Engineer: The surface our antibody Fv covers spans helices, strands and a connecting loop on a helix-turn-helix domain-containing protein from Cellulomonas.

The target sequence is: MNHYASPAGGDKSPQPLISGLEPLLSIETLAEYVGVPVVTIYRWRTEGKGPCATRIGRHLKFALSDVQAWLGTVREAAPGVERAGE

The starting binder is: VH: EVQLVESGPALVKPTQTLTLTCSFSGFSLSNSNVIVSWIRQPPGKALEWLALIASKGSFEYITYSSSLKTRLTISKDTSKSQVVLTMTNMDPVDTATYYCAREVPIPDTDTAYFGLWGRGTLVTVSS VL: QPVLTQPPSASGTPGQRVTISCSGSSSNIGGYLVSWYQQVPGTAPKLLIYGDDERLSGVPDRFSGSKSATSASLAISGLQSEDEADYYCAAEDGSSDDDEVFGGGTKLTVL

Here is the predicted structure of the unmutated complex.
Amino acid sequence: MNHYASPAGGDKSPQPLISGLEPLLSIETLAEYVGVPVVTIYRWRTEGKGPCATRIGRHLKFALSDVQAWLGTVREAAPGVERAGE
Amino acid sequence: EVQLVESGPALVKPTQTLTLTCSFSGFSLSNSNVIVSWIRQPPGKALEWLALIASKGSFEYITYSSSLKTRLTISKDTSKSQVVLTMTNMDPVDTATYYCAREVPIPDTDTAYFGLWGRGTLVTVSS
Amino acid sequence: QPVLTQPPSASGTPGQRVTISCSGSSSNIGGYLVSWYQQVPGTAPKLLIYGDDERLSGVPDRFSGSKSATSASLAISGLQSEDEADYYCAAEDGSSDDDEVFGGGTKLTVL
């Protein structure tokens, strides 16, 4: 089931809902998704960490693919997976 | 030096459309990520934000005050280094000083502030 | 009516400390960074404080900002006659997509 992306607030025309177009998450939605306060995301960015973002108007927007790429960098291997070189 | 200057009519009759121009010097709409807002202030009253346009090259993002969005249009003219605000169906309560301002994002955050303001232009709406 | 509530006036004598409050809600001050602007009558506003408590370069250190929950505060210590002006808080309003909202303004009189 495709996820709908909402248009940015206040523009003159609504963004169409397009199947396959990845959603852009607000910083609030990202914070809720990963279970941290927004200020923690600010701290990540100050430290050069966290998902990449695009500034749209005043706000940071996060592509789902960038969030997933970032999650991959902090992912631990599944339990019981043999590490290389052991 | 970066400067913003508002221009437009000093007097508008009720029901007419107001057109205001914000002219820039010291930066370009084509080469930088620029956020420009319009803010108004009725005589002796508080500031009210109206609209913004964010511009980077051919990209633009526009939003309007929720209460006034049906009356407002903002656009840019990159070749003239100008931003234009149009407000329809003017009424005497719209008498105000109109400012353009450049917003400056706070690094690493989801917020901006109004860092540079024009001098403002008074628009009186009267028969 | 302004979404952010400020006292309409404040006063002090030279050398005193004056505090100007800005009351909002979780949808604005509680969730977004606050800025403060000074407006000398007949002139455009100018930024004093951004990011709740950061002074713009060139602003005297006698100006300070703070925030607690849904209320923000501008303090002016060592009050001087040139501080006589109108002061506005501002924040984004999350209950309306991208709206920026200002407080109603506080006229500061230096006695």
């Amino acid at each position: 089931m495709n996820h709908y992306a909402s248009p940015a607030g206040g523009d003159k025309s609504p963004q169409p809902l397009i199947s396959g177009l990845e959603p852009l998450l607000s910083i609030e939605t990202l914070a809720e998704y990963v279970g941290v306060p927004v200020v923690t995301i600010y701290r990540w960015r100050t430290e050069g960490k966290g998902p990449c973002a695009t500034r749209i108007g005043r706000h940071l927007k996060f592509a789902l693919s960038d969030v997933q790429a970032w999650l991959g960098t902090v992912r631990e291997a599944a339990p019981g997976v043999e590490r290389a070189g052991e | 030096e970066v400067q913003l200057v508002e221009s437009g009519p000093a007097l508008v009759k009720p029901t007419q459309t107001l057109t205001l121009t914000c002219s820039f010097s010291g930066f370009s709409l084509s080469n930088s990520n620029v956020i420009v807002s319009w803010i108004r202030q009725p005589p002796g009253k508080a500031l009210e934000w109206l609209a913004l346009i964010a511009s980077k090259g051919s990209f633009e993002y526009i939003t309007y005050s929720s209460s006034l969005k049906t009356r407002l249009t903002i656009s840019k003219d990159t070749s003239k280094s100008q931003v234009v605000l149009t407000m329809t169906n003017m009424d005497p309560v719209d008498t105000a000083t109109y400012y353009c301002a450049r917003e400056v994002p706070i690094p690493d955050t989801d917020t901006a502030y109004f860092g540079l303001w024009g001098r403002g232009t008074l628009v009186t709406v009267s028969s | 009516q302004p979404v952010l509530t400020q006292p309409p006036s404040a006063s002090g004598t030279p050398g005193q400390r004056v505090t100007i409050s800005c009351s909002g809600s979780s949808s604005n001050i509680g969730g977004y960074l606050v800025s403060w602007y000074q407006q000398v009558p007949g002139t455009a506003p100018k930024l004093l404080i951004y990011g709740d408590d950061e002074r713009l370069s060139g602003v005297p250190d006698r100006f300070s900002g703070s925030k607690s929950a849904t209320s923000a505060s501008l303090a002016i210590s060592g009050l001087q006659s040139e501080d006589e002006a109108d002061y506005y808080c501002a924040a984004e309003d999350g209950s309306s997509d991208d709206d920026e909202v200002f407080g109603g303004g506080t006229k500061l009189t230096v006695l």

Binder residues carry HC or LC for heavy or light chain, numbered sequentially along each, and unprefixed residues are the target's. How do they meet?

Analyst: CDR-H3 reaches from Y42, R45 and T46 on a helix to the stretch from R55 to L60. CDR-H2 covers I56 and G57, while HC E103 and LC E100 form salt bridges with R58 in the loop. Every structure and binding effect we discuss is computed, with nothing measured.

Engineer: What happens with HC Y61W in CDR-H2 and HC F114S in CDR-H3?

Analyst: The pair is predicted to destabilize the complex. Tryptophan keeps tyrosine's contact with I56 but loses G57, and serine gives up a faint touch on R58. HC E103 and HC A112 also stop resting against R58. Neither change can be blamed separately.

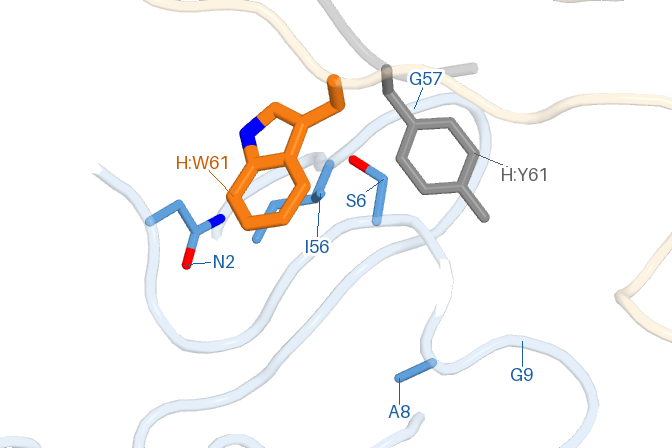
HC Y61W near I56 and G57, with the old side chain gray, the new one orange and target residues blue. In every panel, a dashed line is a polar contact in that particular model; the text goes by what most predictions agree on, which may be fewer bonds.

Engineer: And HC D108N in CDR-H3 with LC L56H in CDR-L2?

Analyst: This candidate is predicted to stabilize the complex and becomes the parent, the design that further changes build on. Asparagine lies against R45 and T46 just as aspartate does, and neither residue at LC 56 has a steady target contact, so the contacts leave the gain unexplained.

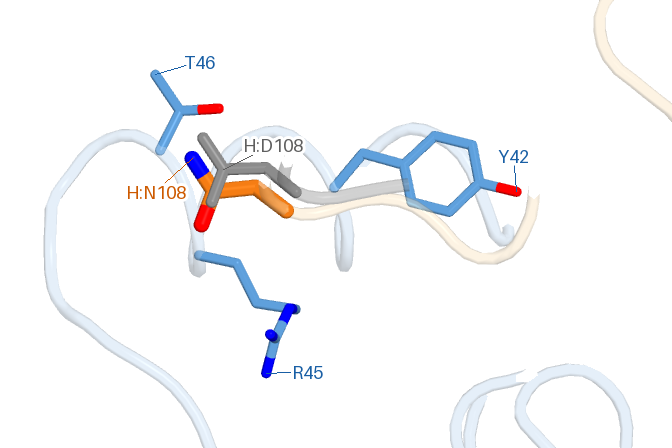
HC D108N beside Y42, R45 and T46.

Engineer: What about LC G31R in CDR-L1?

Analyst: It is predicted to stabilize the complex, and it joins the parent. Where glycine has no lasting contact, arginine lies along E28 and V38, forms a salt bridge with E28 and hydrogen-bonds to Y42. Its reach and positive charge probably suit this acidic spot, outweighing the packing lost between HC E103 and R58.

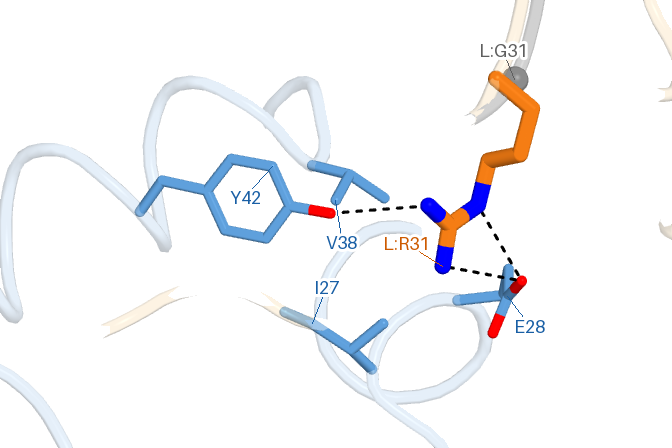
LC G31R with I27, E28, V38 and Y42.

Engineer: How do HC P105V and HC T109L fare in CDR-H3?

Analyst: Together they are predicted to destabilize the complex, so the parent stays. Both positions keep their contacts, valine with R55 and leucine with Y42 and R55. Despite gains elsewhere, LC R31 loses V38 and its hydrogen bond to Y42, which may be the cost.

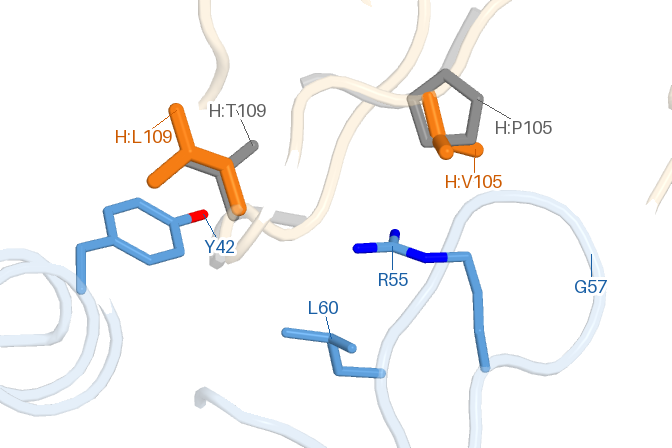
HC P105V and HC T109L near Y42 and R55.

Engineer: And HC T109L alone?

Analyst: That too is predicted to destabilize the complex. The Y42 contact survives, as does the backbone hydrogen bond to R55, which needs no particular side chain. New backbone bonds appear nearby, but HC N108 leaves T46 and LC R31 fits less closely against E28 and V38, suggesting that leucine disturbs its surroundings in this parent.

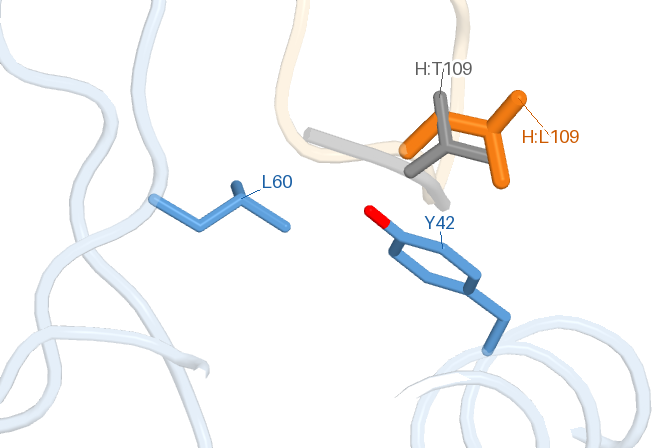
HC T109L beside Y42 and L60.

Engineer: What of HC L52A and HC A54D in CDR-H2, with LC R31K and, in CDR-L3, LC E92I?

Analyst: They are predicted to destabilize the complex greatly. No reliable binding arrangement emerges, so the new contacts are unknown. In the parent, HC L52 rests on R58 and LC E92 bonds to R58 and H59. Stripping that support plausibly hurts, though no change is isolated.

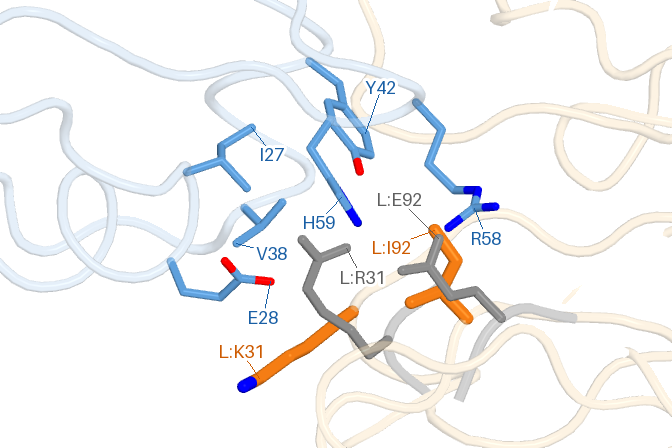
LC R31K and LC E92I with E28, Y42, R58 and H59.

Engineer: What does HC V36L in CDR-H1 do?

Analyst: Predicted stability is about unchanged, and the parent keeps valine. Neither side chain steadily engages the target.

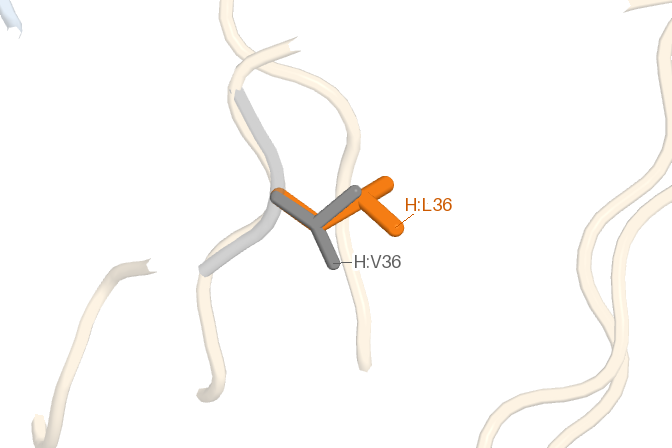
HC V36L, with no target residue close enough to draw.

Engineer: How about HC S37H in CDR-H1, HC D110L and HC A112V in CDR-H3, and LC D98N in CDR-L3?

Analyst: The prediction is a strongly destabilized complex, with the binder shifted. HC D110 normally sits among I27, Y42 and H59 and hydrogen-bonds to the L60 backbone. Leucine's side chain cannot make that bond and retains only Y42. Valine loses the R58 contact, and asparagine loses the backbone bond to R58.

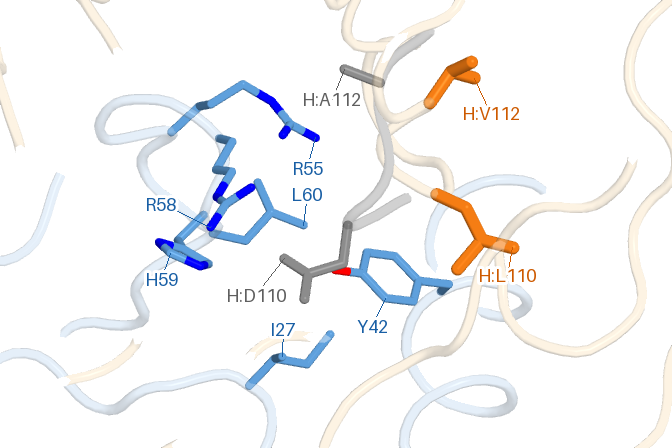
HC D110L and HC A112V among I27, Y42, R58, H59 and L60.

Engineer: Suppose HC T109L comes with HC D110E?

Analyst: That combination is predicted to destabilize the complex sharply. Glutamate keeps the L60 backbone bond and settles against L60, but it loses Y42 and remains near the like charge of E28. Contacts with R58, T46 and V38 also drop away elsewhere.

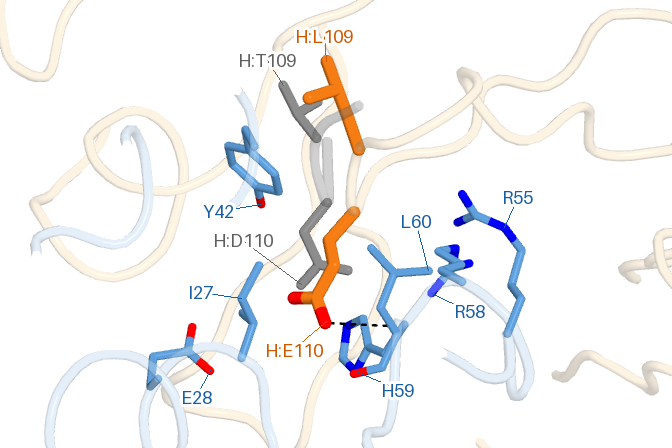
HC T109L and HC D110E near E28, Y42 and L60.

Engineer: And HC T111R in CDR-H3, LC Y32H and LC L33I in CDR-L1, plus LC D98N?

Analyst: A large destabilization is predicted. LC N98 lacks the parent's backbone bond to R58, while the other changed positions only graze the target before and after. Some damage may be indirect, since LC R31 loses its Y42 bond and its close fit with E28 and V38.

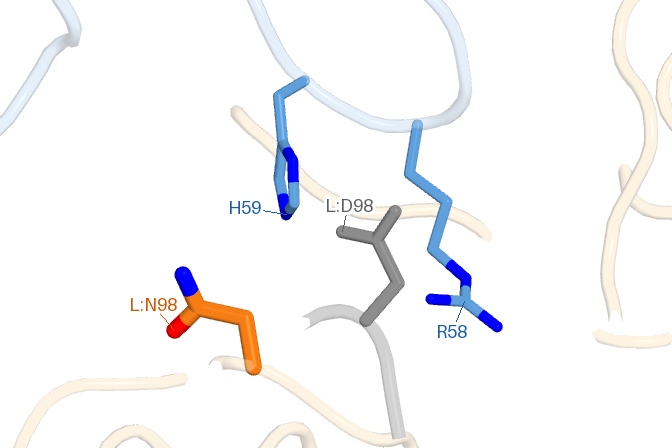
LC D98N beside R58 and H59.

Engineer: What about LC Y32W with LC E92D, LC D98R and LC D99S in CDR-L3?

Analyst: This candidate is predicted to destabilize the complex. Tryptophan gains contact with I27 and E28, and arginine bonds to E28 and H59 in place of R58. However, the shorter aspartate loses glutamate's bonds to R58 and H59, and serine loses a slight R58 touch. The gains apparently cannot repay the losses around R58.

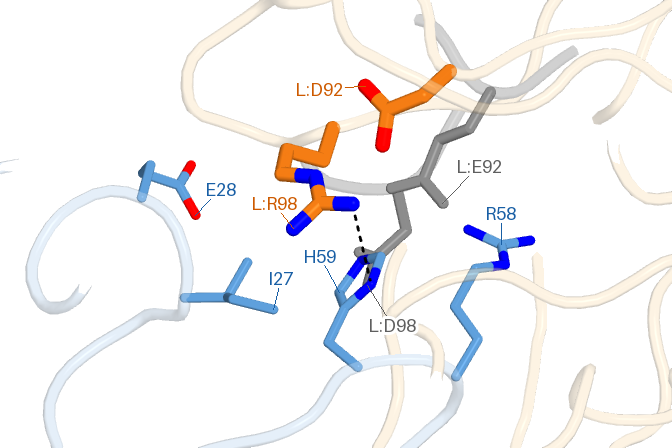
LC E92D and LC D98R with I27, E28, R58 and H59.

Engineer: How does LC R31S do with LC E92R?

Analyst: It is predicted to destabilize the complex severely. LC R92 takes over the salt bridge to E28 and keeps H59, but serine merely brushes V38, and both LC 92 and LC E100 lose their salt bridges to R58. A positive charge probably fits poorly among the acids holding that arginine.

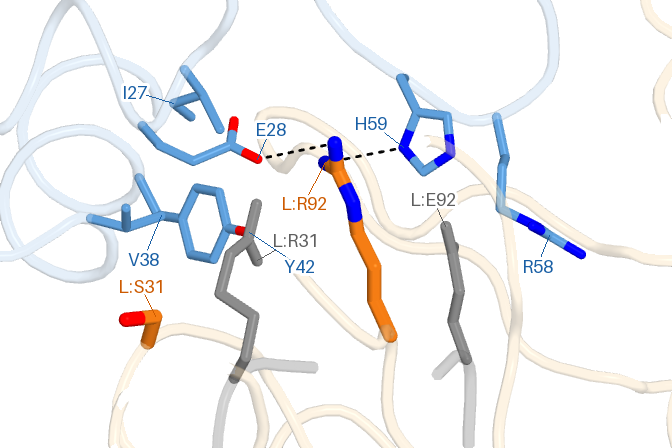
LC R31S and LC E92R near E28, V38, R58 and H59.

Engineer: And HC D110Y by itself?

Analyst: This change is predicted to destabilize the complex greatly, leaving no trustworthy pose. An aromatic ring may be too bulky where aspartate reaches the L60 backbone.

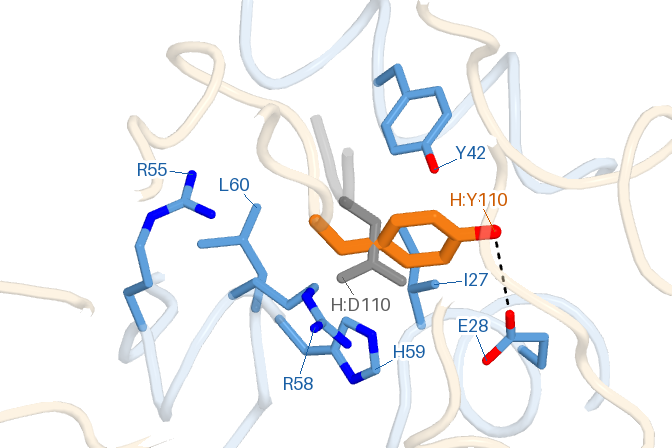
HC D110Y among I27, Y42, H59 and L60.

Engineer: What follows from HC N108E?

Analyst: It is predicted to neither stabilize nor destabilize the complex appreciably, so asparagine stays. Glutamate keeps the R45 and T46 contacts and adds a salt bridge to R45. The cost of shedding water may cancel that attraction.

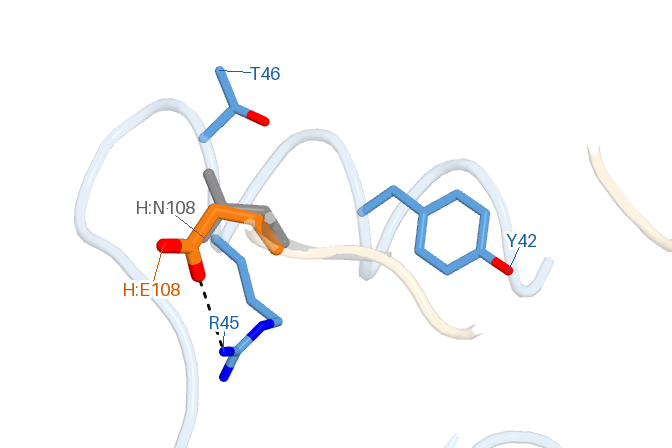
HC N108E beside Y42, R45 and T46.

Engineer: And HC T111I?

Analyst: Isoleucine there is predicted to destabilize the complex. Like threonine, it only skims Y42 and R58, so the effect looks indirect: LC R31 loses V38 and its Y42 bond, and LC E92 loses its R58 salt bridge.

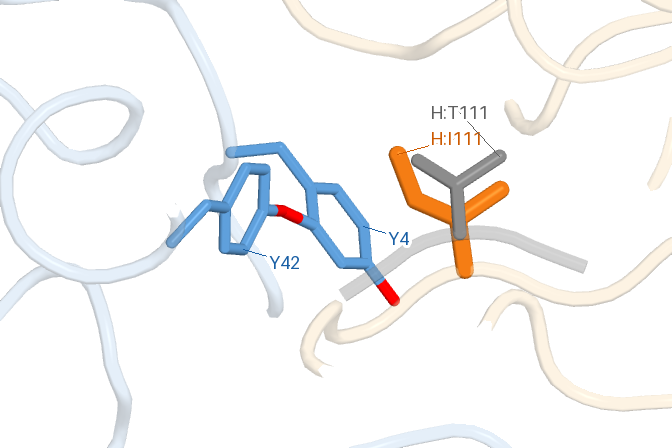
HC T111I with Y4 and Y42.

Engineer: What about HC P105Y with LC E92W?

Analyst: A heavily destabilized complex is predicted, with no dependable placement of the binder. Large rings replace a proline resting on R55 and a glutamate bonded to R58 and H59, so crowding and lost charge pairing are both plausible.

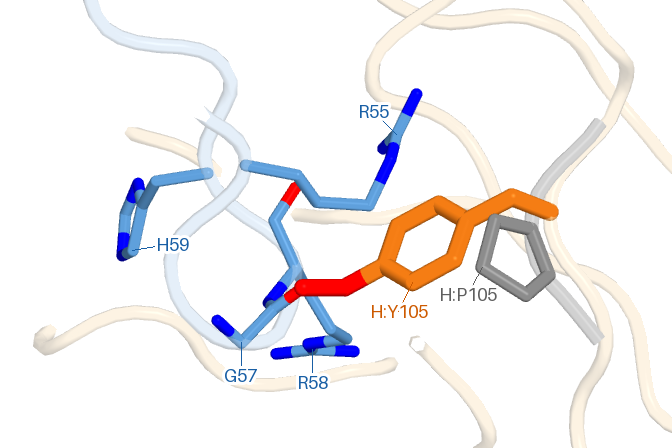
HC P105Y near R55, G57, R58 and H59.

Engineer: How do HC P105V, HC T109L, HC D110E and HC A112S fare together?

Analyst: They are predicted to stabilize the complex, and all enter the parent. Valine and leucine preserve the R55 and Y42 contacts. Glutamate keeps the L60 backbone bond, adds contact with L60 and a hydrogen bond to Y42, and no longer sits close to E28. Serine's hydroxyl offers something alanine lacks, and a hydrogen bond to R58 appears, although HC L52 and LC R31 lose some packing.

Only HC A112S is untried in earlier candidates, but the other changes have never all appeared together either. The loop probably adjusts as a unit, and serine cannot take sole credit.

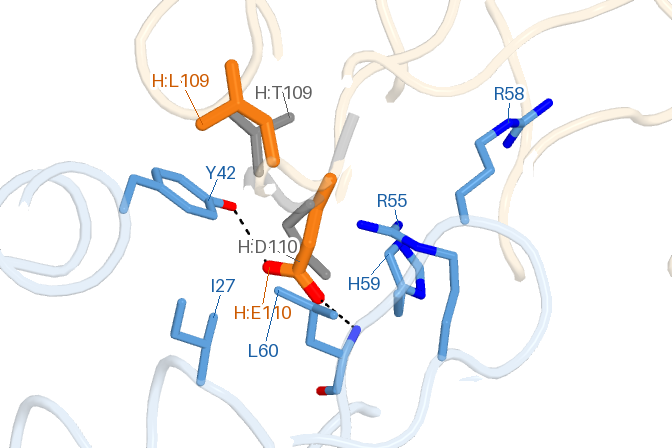
HC T109L and HC D110E among I27, Y42, R55, H59 and L60.

Engineer: What does LC Y32E do?

Analyst: It is predicted to destabilize the complex strongly, so tyrosine stays. Its light touch on E28 and H59 disappears, HC E110 ends up near E28, and both HC E110 and LC R31 lose their bonds to Y42. Extra negative charge near E28 may upset this network.

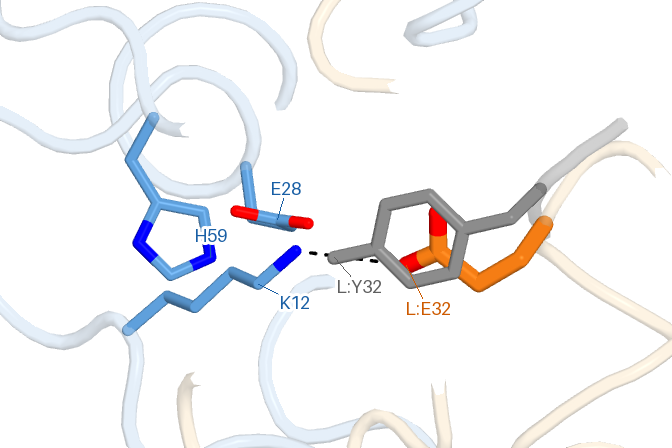
LC Y32E with K12, E28 and H59.

Engineer: Which design comes out best overall?

Analyst: The current parent, carrying HC P105V, HC D108N, HC T109L, HC D110E, HC A112S, LC G31R and LC L56H. Together these are predicted to stabilize the complex greatly relative to the start, with a confidently modelled interface.

Its sequence is: VH: EVQLVESGPALVKPTQTLTLTCSFSGFSLSNSNVIVSWIRQPPGKALEWLALIASKGSFEYITYSSSLKTRLTISKDTSKSQVVLTMTNMDPVDTATYYCAREVVIPNLETSYFGLWGRGTLVTVSS VL: QPVLTQPPSASGTPGQRVTISCSGSSSNIGRYLVSWYQQVPGTAPKLLIYGDDERHSGVPDRFSGSKSATSASLAISGLQSEDEADYYCAAEDGSSDDDEVFGGGTKLTVL

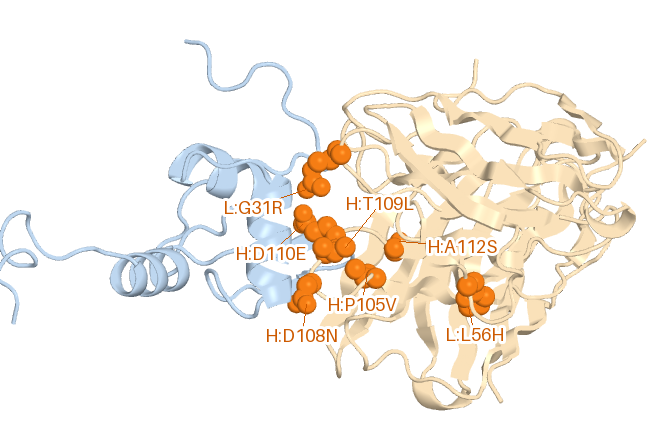
The whole final complex, with the target pale blue, the binder pale orange and side chains that differ from the start as orange spheres.

Engineer: So what does this target want from a binder?

Analyst: The predictions favor acids around R58, at HC 103, LC 92 and LC 100, with LC E92 and LC D98 also bonding to H59. They favor arginine at LC 31 to reach E28 and Y42, and an acid at HC 110 to meet the L60 backbone. Glutamate serves there in company with HC V105, HC L109 and the small, polar HC S112. The aromatic HC F59 and HC Y61 cover I56, while asparagine or glutamate at HC 108 lies against R45 and T46.

They disfavor hydrophobic or aromatic replacements at HC 110, an acid at LC 32 and larger side chains at HC 111. Every candidate that replaces LC E92 also fares worse, though always alongside other changes. Above all, they argue against gaining a new contact at the expense of the polar networks around R58 and Y42.